Interviewer: The target is the chromophore lyase CpcS/CpeS from Cyanophyceae: MSDTPAFPPEEIGAFLRFCAGEWMSLRSEFALGEAEAAGHEAGEGDEWHSSERGELVVTFLEPAAGHGPGGLRVGPRNSPQRELHFSSDGRFSSGAAGTPAEATLLEGEWELWPDGSLELRLQQEGREVRERIWFTKPNLRLRSTVERQGDGSPERASFSSEIRRVSRPAAGS

The starting nanobody, numbered sequentially along its chain, is: QLQLVESGGGLVQAGGSMRLSCAASRNIRFLTMGWHRQAPGKQRELVAKIYKTSTDYADSVKGRFTISRDNTKNTVYLQMNSLKVEDTAVYYCAALDPAEMLYYWGQGTQVTVSS

A model of the two together, with the target as the first chain:
């Protein structure tokens, strides 16, 4: 299965294949609901916003034994950080790339919404983290995260804007 | 890539105090930082966590342990007072990056509380 999926992706496997690539990423993070308490300890200065630029390499992982949607390996160039593995039943796992058994395997649920966005949801240590991923154009990917406390109040968010690096494959030339 | 290195563990008598440190390899401003512990034969459990100035503690350590951080040094601390034998465990520094849905873990530091 080497075909490029149609845009917009309409099923989870196609969505994951479309995520593969090399991306120029700009990520912003925001503190929510902590403005009054921010900067109180350890000389904290700015508390509500930060931005970070980098490259992100996303590799599609074929499903084990050919079953299921597959997965993604994600990280900076030459330094994969995490692997996501998706199941047809709406579940996924997230763990550190290439790591051993005890590595913290987070488990959650995924949903591909009719608007073409993929939602990932985990609950861990009394907190809920939601990530939404979508494409506005074939080469422009957006991601947002919101972390909520057990009472549902938002605590922290991030937003990433990612532009696909487009180049000719060296092996194909 | 985030690396976490714990220090400060060791042997202490019950009723004593100890401070653990966790040095991070990059900026921790937007990360949820925490301490977990794993006693022999038990699962790893959250002890304390901090995001900005918001903190949360396991019931078993409330009033005895204090988590804090120094963003200028990319360091998180766990001050442990009134230590009990049941606090004996390997203590791990952890960081959660929400955008990655991934915990980063240190190698752990042993805390042993003798009676």
């Amino acid at each position: 299965m080497s075909d490029t999926p149609a845009f917009p992706p309409e099923e989870i496997g196609a969505f994951l294949r479309f995520c593969a690539g090399e991306w120029m990423s700009l990520r912003s993070e925001f503190a929510l609901g902590e403005a009054e308490a921010a900067g109180h300890e350890a000389g904290e200065g700015d508390e509500w916003h930060s931005s970070e630029r980098g490259e992100l390499v996303v590799t599609f992982l074929e499903p084990a034994a050919g079953h299921g949607p597959g997965g993604l390996r994600v990280g900076p160039r030459n330094s994969p950080q995490r692997e996501l593995h998706f199941s047809s039943d709406g579940r996924f796992s997230s763990g550190a790339a290439g790591t051993p058994a005890e590595a913290t395997l987070l488990e959650g649920e995924w949903e591909l919404w009719p608007d073409g966005s993929l939602e990932l949801r985990l609950q861990q240590e009394g907190r809920e983290v939601r990530e939404r991923i979508w494409f506005t154009k074939p080469n422009l990917r957006l991601r947002s995260t919101v972390e909520r406390q057990g009472d549902g109040s938002p605590e922290r968010a991030s937003f990433s804007s990612e532009i696909r690096r487009v180049s000719r494959p060296a092996a194909g030339s | 890539q985030l690396q976490l290195v714990e220090s400060g563990g060791g042997l202490v008598q019950a009723g004593g105090s100890m401070r653990l440190s966790c040095a991070a390899s990059r900026n921790i401003r937007f990360l949820t930082m925490g301490w977990h512990r794993q006693a022999p034969g038990k699962q790893r459990e959250l002890v304390a966590k901090i995001y900005k100035t918001s903190t949360d503690y396991a019931d078993s350590v409330k009033g005895r342990f204090t988590i804090s951080r120094d963003n200028t040094k990319n360091t998180v601390y766990l001050q442990m007072n009134s230590l009990k034998v049941e606090d004996t465990a390997v203590y791990y520094c952890a960081a959660l990056d929400p955008a990655e849905m991934l915990y980063y873990w240190g190698q752990g530091t042993q805390v042993t509380v003798s009676s």

Designer: All structures and binding outcomes here are computed predictions, and none has been measured.

Interviewer: With arginine in place of the binder's Tyr51, in CDR2, is affinity gained or lost?

Designer: It is predicted to be lost. Neither this design nor the parent sequence has a reliable pose, so contacts cannot say why.

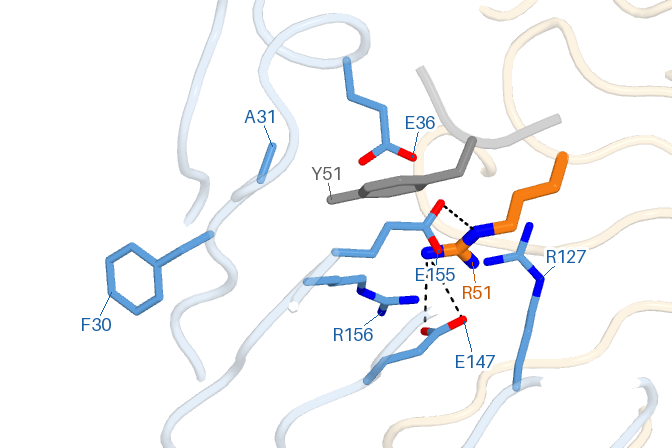
Arginine (orange) in place of Tyr51 (gray), with target residues in blue, including Arg127, Glu147 and Glu155. Dashes in these pictures mark polar contacts in a single prediction; a bond that most other predictions lack is treated as absent in the text.

Interviewer: What's the verdict on glutamate in place of Tyr51?

Designer: Unfavorable: weaker predicted binding. The pose remains uncertain, so the cause does too.

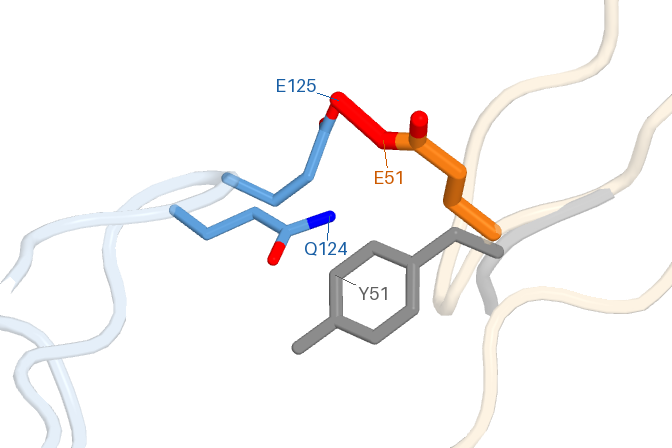
Glutamate in place of Tyr51, with target Gln124 and Glu125.

Interviewer: Is binding better with glutamate in place of Leu31, in CDR1?

Designer: Not better; it is modelled as about unchanged. The added charge leaves the binder without a clear placement.

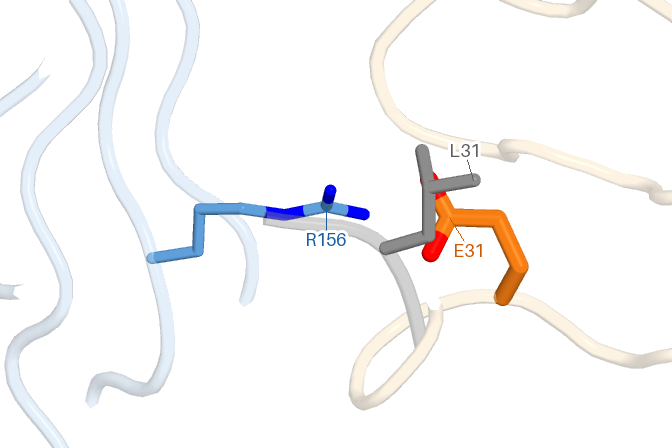
Glutamate in place of Leu31, with target Arg156.

Interviewer: Does leucine in place of the binder's neighboring Phe30 gain or lose affinity?

Designer: Neither; predicted affinity is conserved. This trades an aromatic ring for a smaller hydrophobic group, with no dependable pose either way.

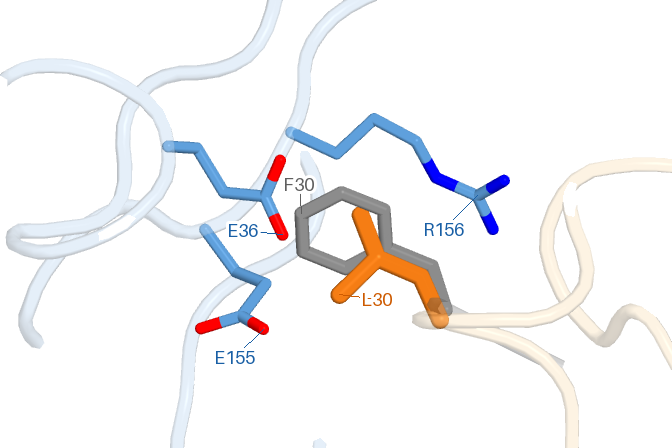
Leucine in place of Phe30, with target Glu36, Glu155 and Arg156.

Interviewer: And the verdict on lysine in place of Tyr51?

Designer: Unfavorable: binding is expected to weaken. There are no trustworthy contacts to read, but charges of both signs fare worse than tyrosine.

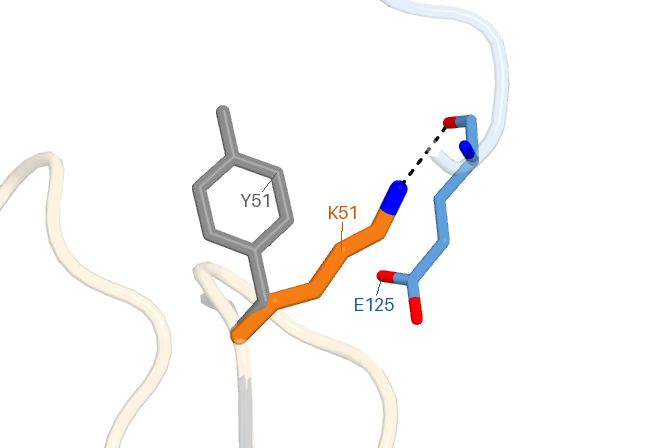
Lysine in place of Tyr51, with target Glu125.

Interviewer: Is binding better with leucine in place of Ala99, in CDR3?

Designer: Far better, the prediction says, and this becomes the parent sequence. The binder now has a well-defined pose, with Leu99 against the target's strand residues Glu29, Thr145, Arg156 and Ala157. Even charged side chains have nonpolar stems, and leucine probably reaches surface that alanine is too short to cover.

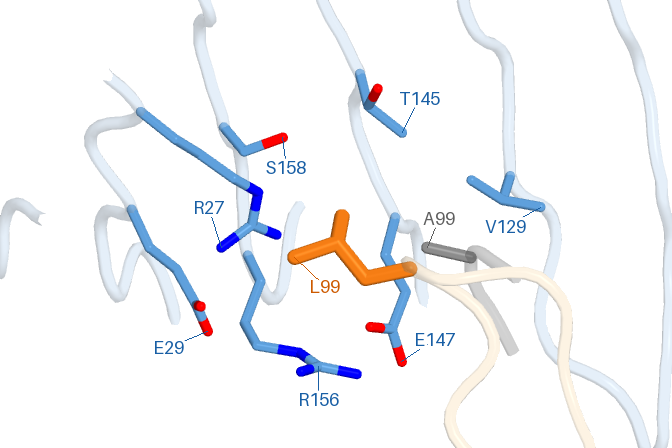
Leucine in place of Ala99, with target residues including Glu29, Thr145 and Arg156.

Interviewer: Does tyrosine in place of Asp97, also in CDR3, gain or lose affinity?

Designer: It loses a great deal of predicted affinity. Asp97 forms a salt bridge with target Arg156, despite lying near the negative target Glu147. With tyrosine, the pose becomes uncertain again. The missing bridge, the added bulk or both could be responsible.

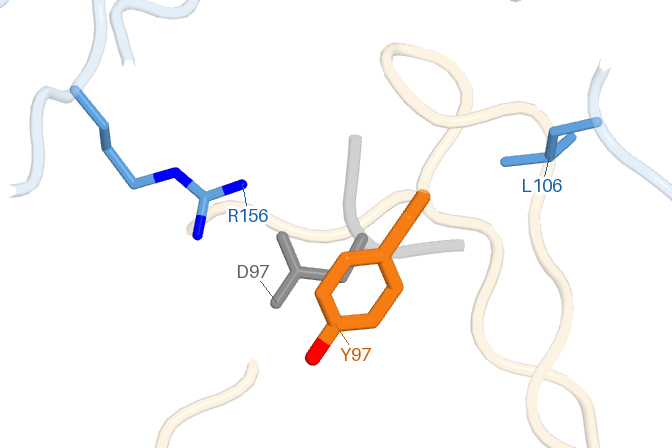
Tyrosine in place of Asp97, with target Leu106 and Arg156.

Interviewer: What's the verdict on tryptophan in place of Tyr51?

Designer: Indifferent: no real change in computed binding, so tyrosine stays. Tyr51 rests on target Arg127 and hydrogen-bonds to target Gln149 and Glu155. Tryptophan gives up those bonds but lies against Arg127 and Glu155, while binder Leu102 and Trp105 pick up target Ala96 and Thr104, respectively. Either aromatic ring seems to serve.

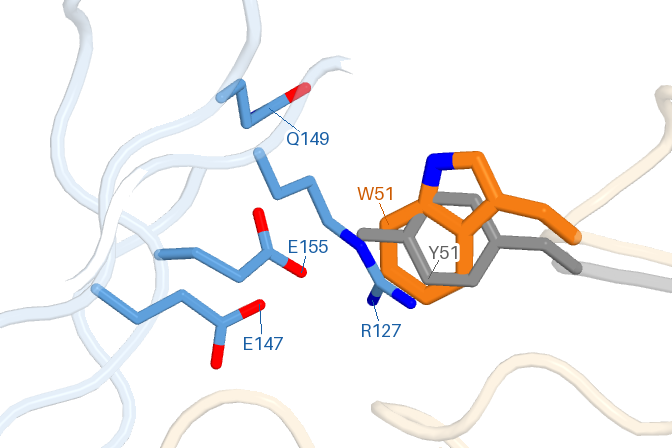
Tryptophan in place of Tyr51, with target Arg127, Glu147, Gln149 and Glu155.

Interviewer: Is binding better with asparagine in place of Pro98, in CDR3?

Designer: No, it is predicted to be much the same. Proline touches target Arg127 and Glu147, whereas asparagine touches Val129 and Glu147 and hydrogen-bonds to the latter. Elsewhere, binder Lys49 and Leu102 gain contacts, but Tyr51 loses its bond to target Glu155 and Leu99 leaves target Glu29. The changes may cancel out.

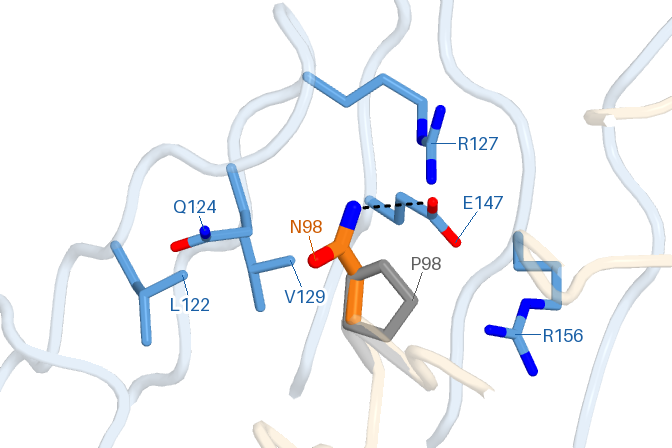
Asparagine in place of Pro98, with target residues including Arg127, Val129 and Glu147.

Interviewer: Does aspartate in place of Tyr51 gain or lose affinity?

Designer: Modelled affinity falls sharply. Aspartate makes no lasting contact, so the packing on target Arg127 and the hydrogen bonds disappear. Target Glu125 also exchanges binder Leu96 for Lys49. A short, charged side chain apparently cannot stand in for the ring.

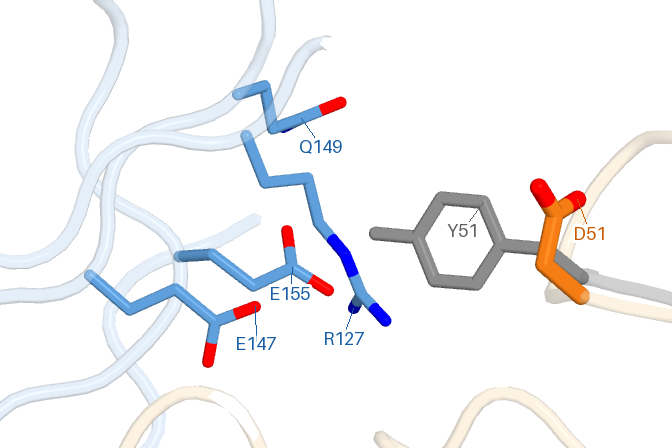
Aspartate in place of Tyr51, with target Arg127, Glu147, Gln149 and Glu155.

Interviewer: What's the verdict on tryptophan in place of Asn27, in CDR1?

Designer: Indifferent, by prediction. Asn27 has no stable partner, while tryptophan meets target Trp48, and binder Leu102 reaches target Ala96. However, binder Arg26 comes near target Arg156, and repulsion between them may offset the new packing.

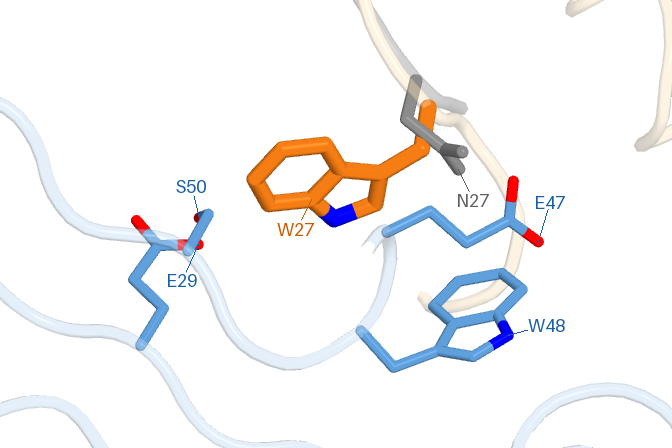
Tryptophan in place of Asn27, with target Glu29, Glu47, Trp48 and Ser50.

Interviewer: Now that the parent sequence carries Leu99, is binding better with arginine in place of Tyr51?

Designer: No, it is predicted to be far worse. Arginine forms salt bridges with target Glu147 and Glu155, but it also lies against target Arg127, positive beside positive. Binder Thr32 loses its hydrogen bond to Arg127, Pro98 loses its packing there, and Leu96 leaves target Glu125. That disruption seems to cost more than the bridges return.

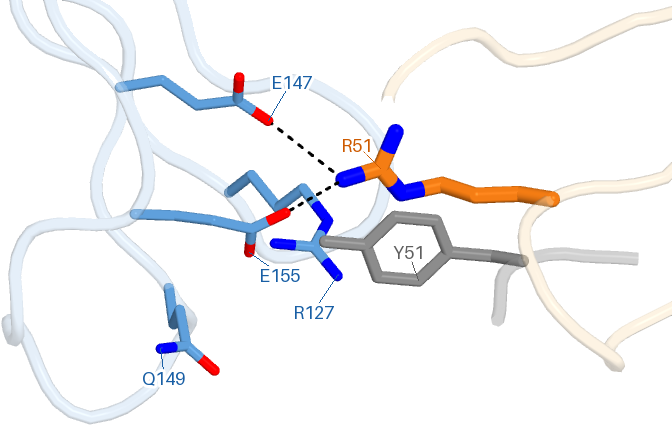
Arginine in place of Tyr51, with target Arg127, Glu147, Gln149 and Glu155.

Interviewer: Does leucine in place of Pro98 gain or lose affinity?

Designer: It gains predicted affinity, and the swap joins Leu99 in the parent sequence. Leucine keeps proline's contacts with target Arg127 and Glu147 and adds Glu128 and Val129, although binder Leu96 parts from target Glu125. Asparagine also reaches Val129, without benefit, so the gain plausibly comes from broader nonpolar coverage of these strands.

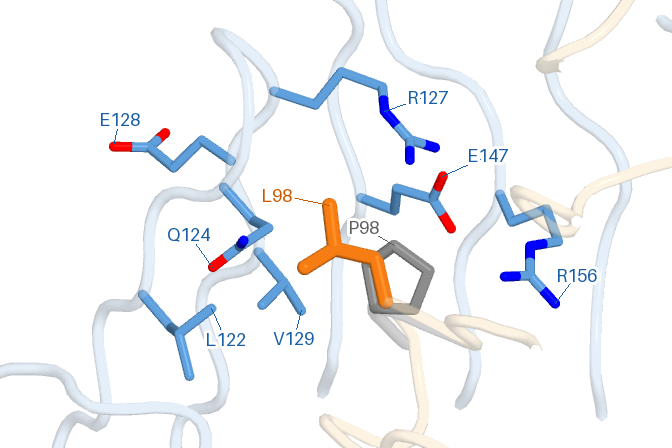
Leucine in place of Pro98, with target residues including Arg127, Glu128, Val129 and Glu147.

Interviewer: What's the verdict on lysine in place of Asn27?

Designer: Indifferent: expected binding hardly moves. Neither residue holds on to the target, and a new hydrogen bond from binder Trp105 to target Thr104 brings no evident benefit.

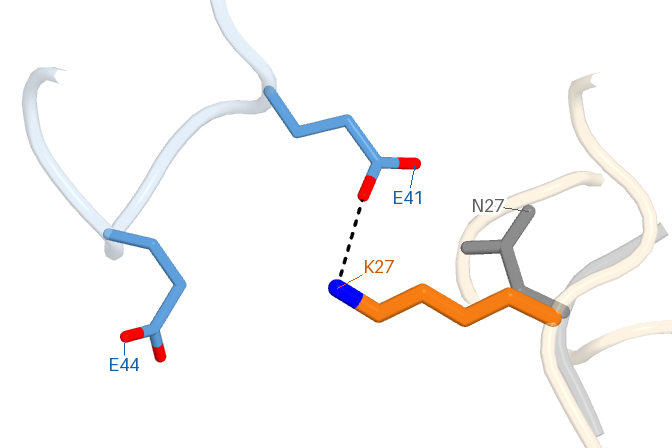
Lysine in place of Asn27, with target Glu41 and Glu44.

Interviewer: Is binding better with threonine in place of Tyr103, in CDR3?

Designer: Not better; about unchanged in the model, so tyrosine stays. Its ring sits against target Thr104 and Leu106, while threonine only grazes Ala96 and Leu106. That packing therefore seems dispensable.

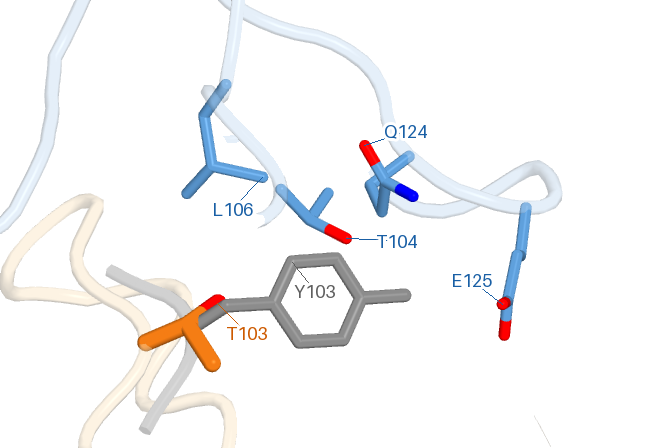
Threonine in place of Tyr103, with target Thr104, Leu106, Gln124 and Glu125.

Interviewer: Which design is best overall?

Designer: The one with leucine in place of both Pro98 and Ala99, which is predicted to bind far better than the start, in a well-defined pose: QLQLVESGGGLVQAGGSMRLSCAASRNIRFLTMGWHRQAPGKQRELVAKIYKTSTDYADSVKGRFTISRDNTKNTVYLQMNSLKVEDTAVYYCAALDLLEMLYYWGQGTQVTVSS

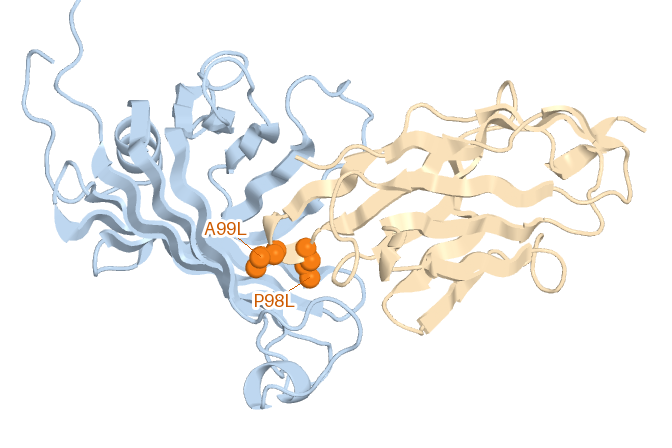
The whole final complex, with the target pale blue, the binder pale orange, and Leu98 and Leu99 as orange spheres.

Interviewer: What does this target want from a binder?

Designer: The predictions favor hydrophobic CDR3 side chains laid against its strands: leucine at 99 above all, then leucine at 98. Beside them, they favor keeping Asp97 paired with target Arg156. In CDR2, they favor an aromatic residue at 51 against target Arg127, a contact that persists in the final design even without tyrosine's hydrogen bonds.

The modelled interface also has binder Met101 against target Phe92, Leu122 and Val129, and salt bridges from binder Arg29, Lys49, Lys52 and Glu100 to target Glu36, Glu125, Glu155 and Arg27, respectively. No swap tests their importance. Binder positions 27 and 103 tolerate the swaps tried, as do 30 and 31, though those two are judged without a reliable pose.

The predictions argue against tyrosine at 97 and against either charge at 51, even when that charge makes new salt bridges.